Mutations in a minibinder against HybD peptidase

The target is HybD peptidase from Dehalococcoides, possibly a single domain of it. Its binding site combines a helical surface with neighbouring loops, and the binder is an 81-residue minibinder with two helices. All structures and binding changes here come from computation, not laboratory measurement.

Target sequence: MDYLPEYCSRPVVVFGCGNILYGDDGFGPAVADYLNTHSRVPSFACVMDVGTAIRELLFNIIISDTKPKVIVLVDAMETGLGVGEMGLLTVDQVSPEKINDFSLHLMPTLNMLKELHADGGVRIDVLAVKPEYIPLEMEQGLTGKVQKAVAETARYIVDTYFSQPLL

Starting binder: SEARRRLRQLLRGFFRVFLGKVEAAIRDAEARYDAVAAQPPGSPERDDRLEAAAISIADLEELRDQIQGIIARINAHLAAM

Folding the sequences together gives this model.
């Protein structure tokens, strides 16, 4: 096992989730892009715009012998806060009912995350913004409040996950 | 191990349900495309909506293919255990 994808082996993994073609669903990818272009990502961390491919990557981690210490998911979803406000949730705090309020791409992801947490010992943090607008058909662009949250969420990630190396 | 087999079987079940939901969403998106296509041609707004709807269908089809691929990989892992 001499070669593994970085997201299977690095201790800190940040996944930007969602589809940039559909309004505020582009939030996660925007944060990942911001981190990779406007901040210093340490060598122990991996930041990826995963778009809508999160399930395939999580499955790869589940079957891997090596796992990250923490996976930070960045996504647009109901947070219980105001539009454009970022919330932090753990995998145990995400209810199936909140996932069912959104699109089809969330259901198997939550179950995979719960298995990684419970059986794999992986910390799962969800950084979510409440979207203002996610169209059913293609319409690119973040709303003003959600766009403003991109830099704020990126700063939170840098301060929280990139300033403490693994022991 | 038995725990790993049970996990793969459980995930396969979740993905099969999800695949059904994605397939239904494709049918709904195709119906919306057809409704716009039934409007008289010659409007830039109609043409833009058709293009956006087609991209939406293609995105859902890519998701369906992804889910089918994951199910196939789970089946391969189960067969090898």
């Amino acid at each position: 096992m001499d070669y593994l994808p970085e997201y299977c082996s690095r201790p800190v993994v940040v996944f930007g989730c969602g589809n940039i073609l559909y309004g505020d669903d582009g939030f996660g990818p925007a944060v990942a892009d911001y981190l990779n272009t406007h901040s210093r990502v340490p060598s122990f961390a991996c930041v990826m715009d995963v778009g809508t491919a999160i399930r395939e990557l999580l499955f790869n981690i589940i079957i891997s012998d090596t796992k990250p210490k923490v996976i930070v998911l960045v996504d647009a979803m109901e947070t219980g806060l105001g539009v454009g406000e970022m919330g932090l949730l753990t995998v145990d705090q995400v209810s199936p009912e909140k996932i069912n309020d959104f699109s089809l791409h969330l259901m198997p992801t939550l179950n995979m995350l719960k298995e990684l947490h419970a059986d794999g010992g992986v910390r799962i943090d969800v950084l979510a913004v409440k979207p203002e607008y996610i169209p059913l058909e293609m319409e690119q662009g973040l709303t003003g409040k959600v766009q403003k949250a991109v830099a704020e969420t990126a700063r939170y990630i840098v301060d929280t996950y990139f300033s403490q190396p693994l022991l | 191990s038995e725990a790993r087999r049970r996990l793969r079987q459980l995930l396969r079940g979740f993905f099969r349900v999800f695949l059904g939901k994605v397939e239904a969403a494709i049918r709904d998106a195709e119906a919306r495309y057809d409704a716009v296509a039934a409007q008289p041609p010659g409007s830039p707004e109609r043409d833009d909506r058709l293009e956006a709807a087609a991209i939406s269908i293609a995105d859902l089809e890519e998701l369906r293919d992804q889910i089918q691929g994951i199910i196939a990989r789970i089946n391969a892992h189960l067969a090898a255990m």

At the start, binder helix 1 lies against target residues including Pro108, Asn111 and Met112, while helix 2 runs from target Tyr22 and Met138 to Phe59. Each design is made from, and compared with, the current lead, initially this starting binder.

Does K21V/Q66M make the binder less sticky toward the target?

Result: Yes, far less sticky in the prediction. Binder Lys21 on helix 1 only grazes target Leu104, and binder Gln66 on helix 2 lightly touches target Thr52, Ala53, Arg55 and Glu56. The variant has no reliable pose. Such faint contacts do not explain the loss, and neither mutation can be singled out.

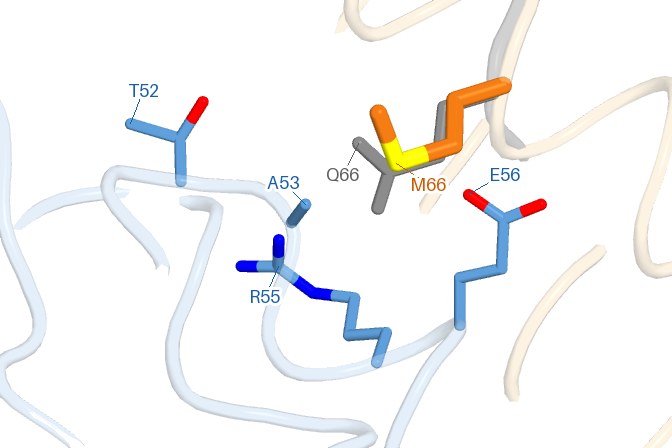
Q66M overlaid on the earlier pose, with the old side chain gray, the new one orange, and target Thr52, Ala53, Arg55 and Glu56 blue. Throughout, dashed lines are the polar contacts of just the one model drawn; the text counts only contacts that most of the models share.

Is the V22I design a poorer binder than the current lead?

Result: No, it is predicted to be about equivalent. Binder Val22 on helix 1 brushes target Leu104, whereas the longer isoleucine rests against target Phe102. This hydrophobic contact brings no clear advantage, and valine stays.

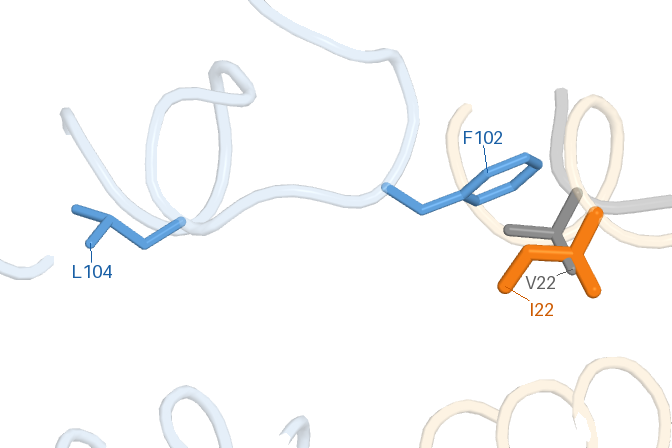
V22I beside target Phe102 and Leu104.

What affinity change is expected for L11F/S56Q?

Result: A predicted decrease. Binder Leu11 on helix 1 sits against target Met112, and binder Ser56 on helix 2 hydrogen-bonds to target Tyr22 and the Met138 backbone. The variant cannot be placed with confidence. Either larger side chain might crowd a close fit, but their effects cannot be separated.

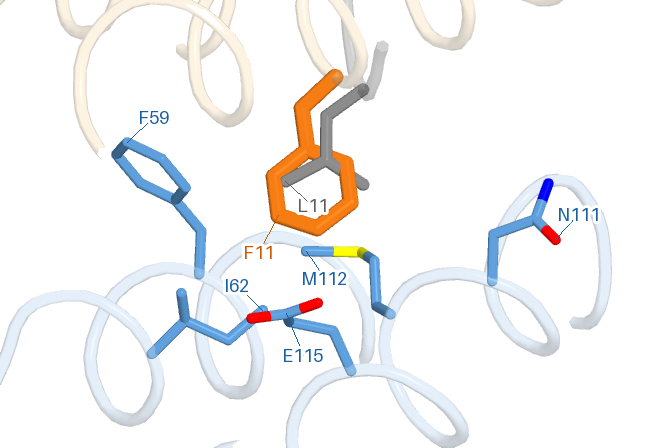
L11F among target Phe59, Ile62, Asn111, Met112 and Glu115.

A colleague thinks F14D weakens binding. Does the prediction agree?

Result: No, predicted binding is far stronger, and this design becomes the current lead. Binder Phe14 on helix 1 leans on target Asn111; aspartate keeps that contact and adds a hydrogen bond. A carboxylate can accept a hydrogen bond from an amide, which probably makes it a better partner than the aromatic ring.

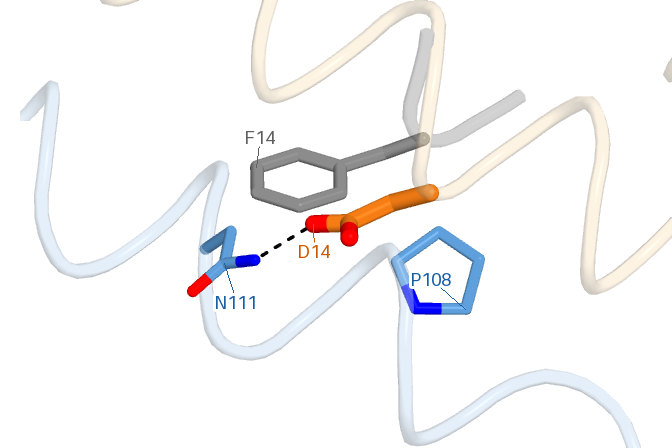
F14D beside target Pro108 and Asn111.

With Q66T, does the binder lose some of its grip?

Result: Yes, the modelled grip is weaker. Binder Gln66 skims target Thr52, Ala53 and Glu56, while threonine settles against Glu56 alone. Its shorter reach, or the lower helix preference of a beta-branched residue, may be the cost.

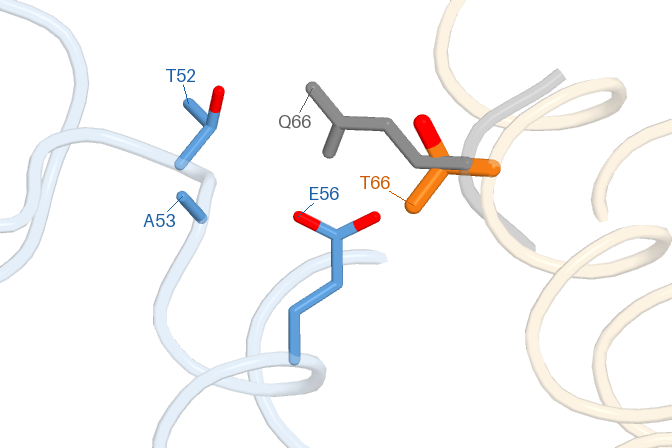
Q66T near target Thr52, Ala53 and Glu56.

Does L63I give a poorer binder than the current lead?

Result: No, the two are computed to be about equal. On helix 2, binder Leu63 contacts target Leu104, whereas isoleucine meets target Thr52. Elsewhere, binder Arg4 gains a salt bridge to target Asp119. The changes appear to balance, and leucine stays.

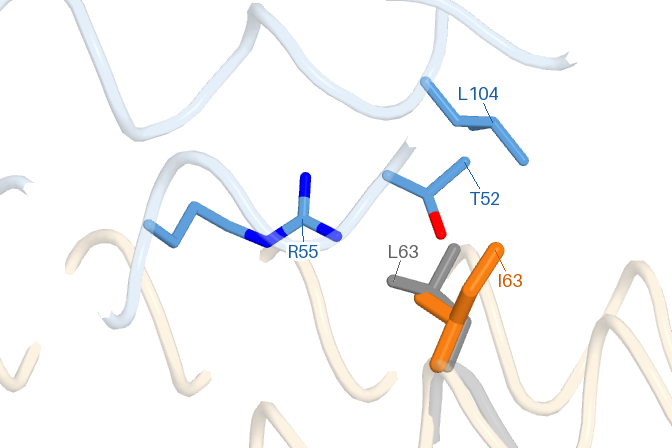
L63I with target Thr52, Arg55 and Leu104.

How is affinity expected to change with F18L?

Result: Hardly at all, by the prediction. Binder Phe18 on helix 1 spans target Arg55, Leu104, His105 and Pro108; leucine retains only Arg55. Binder Arg4 gains a salt bridge to target Asp119, and binder Leu10 meets target Asn111, perhaps compensating. The mutation is not kept.

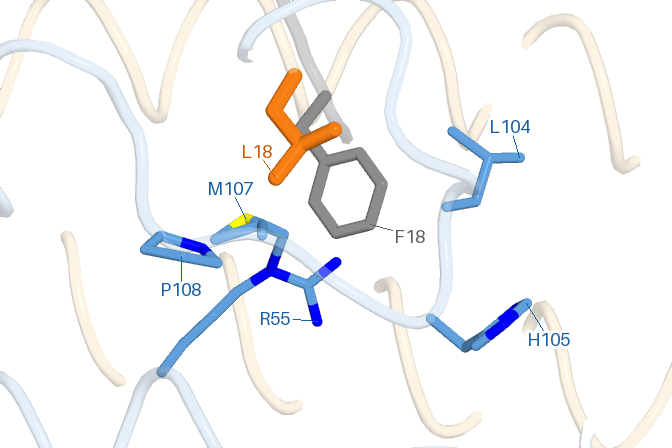
F18L with target Arg55, Leu104, His105, Met107 and Pro108.

Is it true, as a colleague suspects, that the F15L design binds more poorly?

Result: No, predicted binding is comparable. Binder Phe15 on helix 1 touches target Arg55, Pro108 and Met112. Leucine keeps only Pro108, while binder Leu10 gains contact with target Asn111. A smaller hydrophobic residue seems adequate, though the current lead keeps phenylalanine.

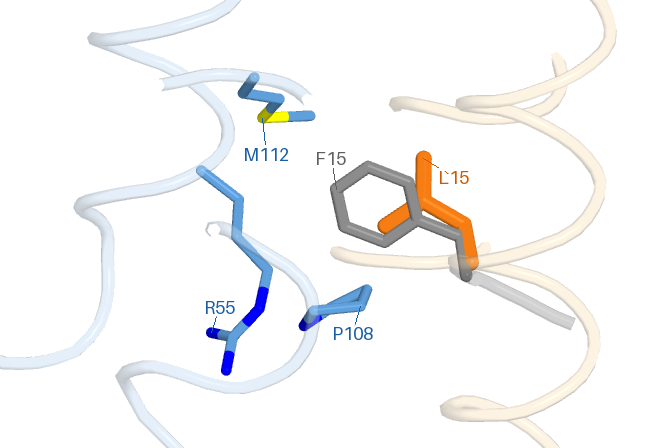
F15L with target Arg55, Pro108 and Met112.

Does the binder become less sticky with A52R?

Result: No, it is predicted to be stickier, and A52R is carried forward. Binder Ala52 on helix 2 has no lasting target contact. Arginine lies against target Met138 and hydrogen-bonds to its backbone, suggesting that a long side chain with a hydrogen-donating tip suits this loop.

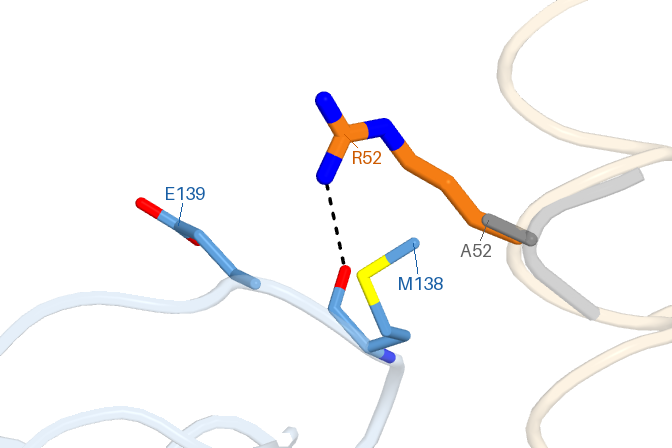
A52R beside target Met138 and Glu139.

Is the D14V design a poorer binder than the current lead?

Result: Yes, it is predicted to be poorer. Binder Asp14 hydrogen-bonds to target Asn111, whereas valine merely nestles against Asn111 and Pro108. Other links also disappear: the binder Arg32 salt bridge to target Glu137, and hydrogen bonds from binder Ser56 to the target Met138 backbone and from binder Asp59 to target Asn19. Binder Arg4 gains a salt bridge to target Asp119, and binder Asp59 a hydrogen bond to target Tyr22. With both valine and phenylalanine trailing aspartate, position 14 likely needs its polar bond.

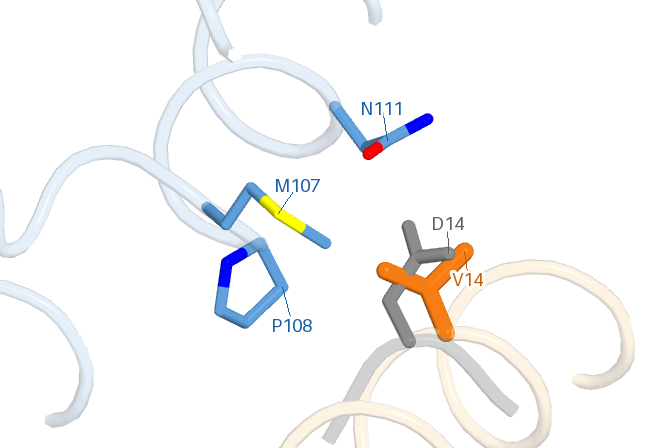
D14V with target Met107, Pro108 and Asn111.

What is the expected affinity change for I70R?

Result: A large predicted decrease. Binder Ile70 on helix 2 rests on target Arg55 and Glu56, and the arginine variant yields no dependable pose. A long, positive side chain may fit badly so close to target Arg55, despite the neighbouring acid.

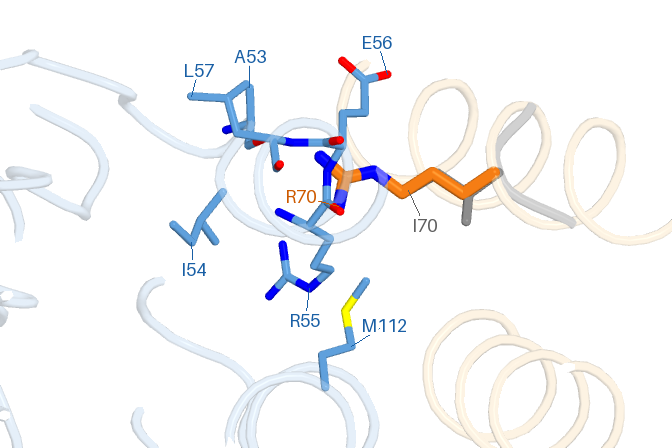
I70R overlaid on the earlier pose, with target Ala53, Ile54, Arg55, Glu56, Leu57 and Met112.

A colleague expects I70W to weaken binding. Is that borne out?

Result: Yes, computed binding is far weaker. Tryptophan replaces the same binder isoleucine beside target Arg55 and Glu56, and again the pose is uncertain. Since charged and aromatic replacements both fare badly, limited space is a plausible shared cause.

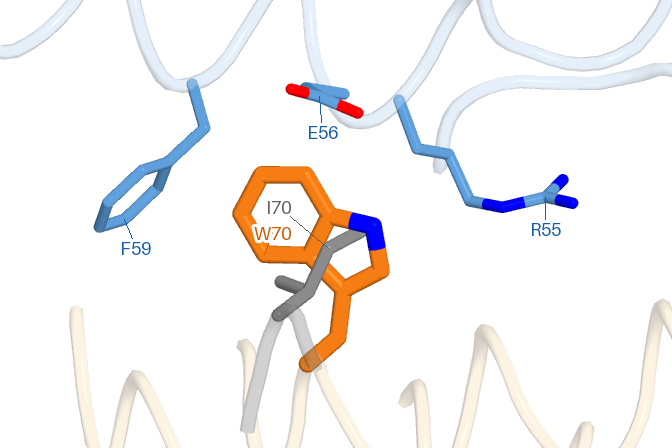
I70W with target Arg55, Glu56 and Phe59.

Does L7Y loosen the binder's hold on the target?

Result: No, the modelled hold is about the same. Binder Leu7 on helix 1 lies against target Glu115, and so does tyrosine. The ring and hydroxyl seem to add little, and leucine stays.

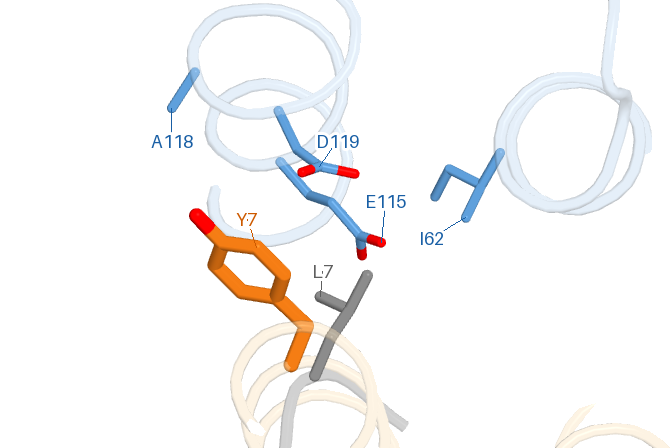
L7Y near target Ile62, Glu115, Ala118 and Asp119.

Does A29F/A53L make a poorer binder than the current lead?

Result: No, a better one is predicted, and both mutations are kept. Binder Ala29 on helix 1 has no consistent target contact, while phenylalanine grazes target Tyr22 and Leu136. Binder position 53 on helix 2 only brushes target Glu137, before and after. Binder Ile55 and Gln66 gain contacts with target Leu21 and Ala53, respectively, while binder Ser56 loses its hydrogen bond to the target Met138 backbone. The added bulk may reseat the helices, but neither mutation can take sole credit.

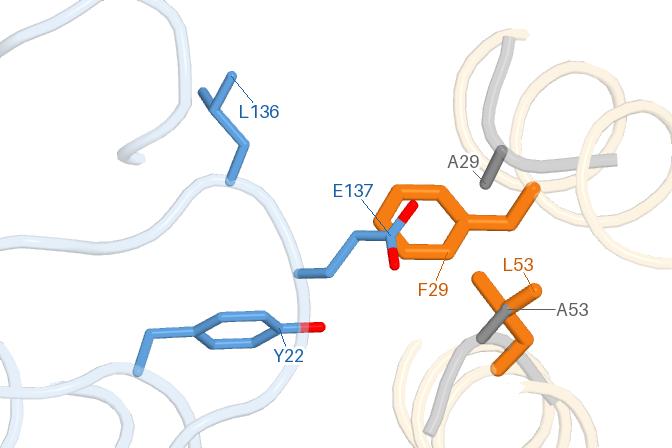
A29F/A53L with target Tyr22, Leu136 and Glu137.

What should happen to affinity with R8F?

Result: An increase is predicted, making this the current lead. Binder Arg8 on helix 1 scarcely reaches target Phe59, Ile62 and Ile63. Phenylalanine packs against target Phe59 and Ile63, a hydrophobic patch that probably prefers a ring to a charge. Binder Phe18, Val22 and Leu63 also gain contact with target Phe102.

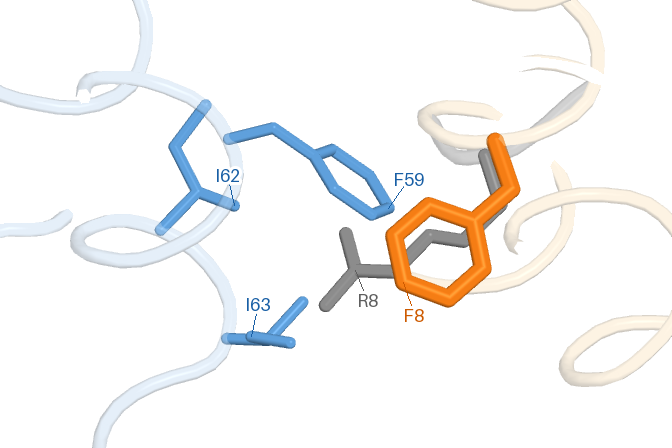
R8F beside target Phe59, Ile62 and Ile63.

A colleague believes F18L weakens binding when made in the current lead. Does it?

Result: No, predicted binding is again comparable. Binder Phe18 now touches target Arg55, Phe102, Leu106 and Pro108; leucine retains Arg55 and Leu106. The ring's extra contacts appear dispensable in both backgrounds, but the current lead is unchanged.

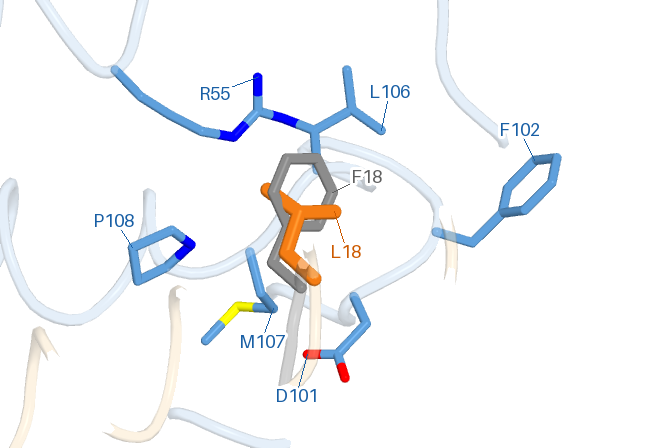
F18L with target Arg55, Asp101, Phe102, Leu106, Met107 and Pro108.

Is the binder less sticky with D59T?

Result: Yes, it is predicted to be less sticky. Binder Asp59 on helix 2 hydrogen-bonds to target Asn19 and rests on target Leu21, whereas threonine only grazes Asn19. Binder Phe18 gains target Leu104, but it and binder Val22 lose target Phe102, and binder Arg32 stops packing against target Glu137. The aspartate may help position the binder over these loops.

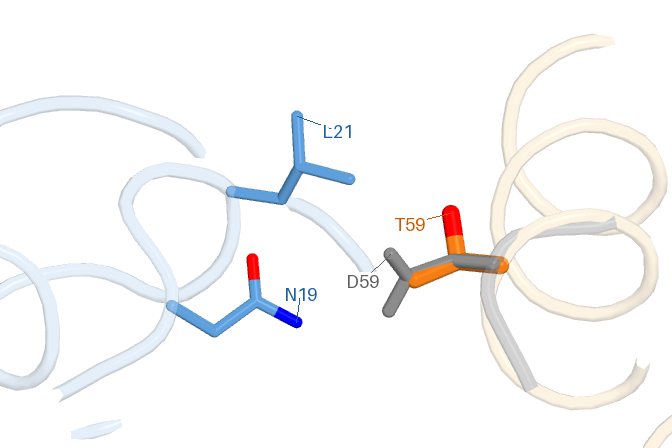
D59T beside target Asn19 and Leu21.

The best design overall carries R8F/F14D/A29F/A52R/A53L. It is predicted to bind far better than the start, with a confidently modelled interface.

Final binder: SEARRRLFQLLRGDFRVFLGKVEAAIRDFEARYDAVAAQPPGSPERDDRLERLAISIADLEELRDQIQGIIARINAHLAAM

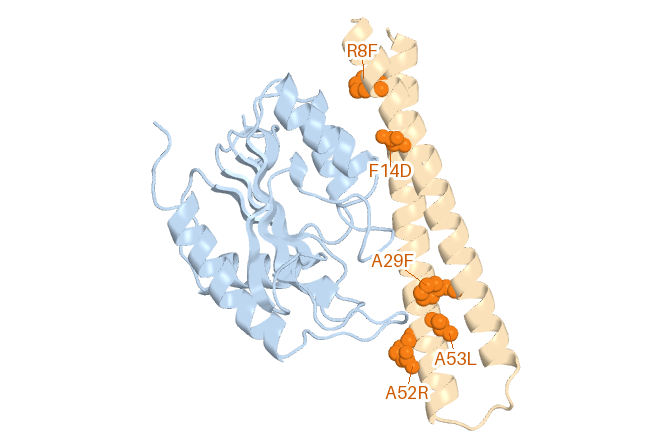
The final complex, with the target pale blue, the binder pale orange and side chains that differ from the start as orange spheres.

The predictions favor hydrophobic packing combined with well-placed polar groups. On binder helix 1, they favor phenylalanine at position 8 against target Phe59 and Ile63, and especially aspartate at 14 for target Asn111. Binder Leu11, Phe15 and Phe18 supply further packing, with leucine tolerated at either 15 or 18.

On binder helix 2, they favor arginine at 52 to reach target Met138, aspartate at 59 for target Asn19, glutamine at 66, and compact isoleucine at 70 against target Arg55 and Glu56. Binder Phe29 and Leu53 are supported only as a pair. The predictions argue against hydrophobic residues at binder position 14, threonine at 59 or 66, bulky replacements at 70, and the combinations K21V/Q66M and L11F/S56Q.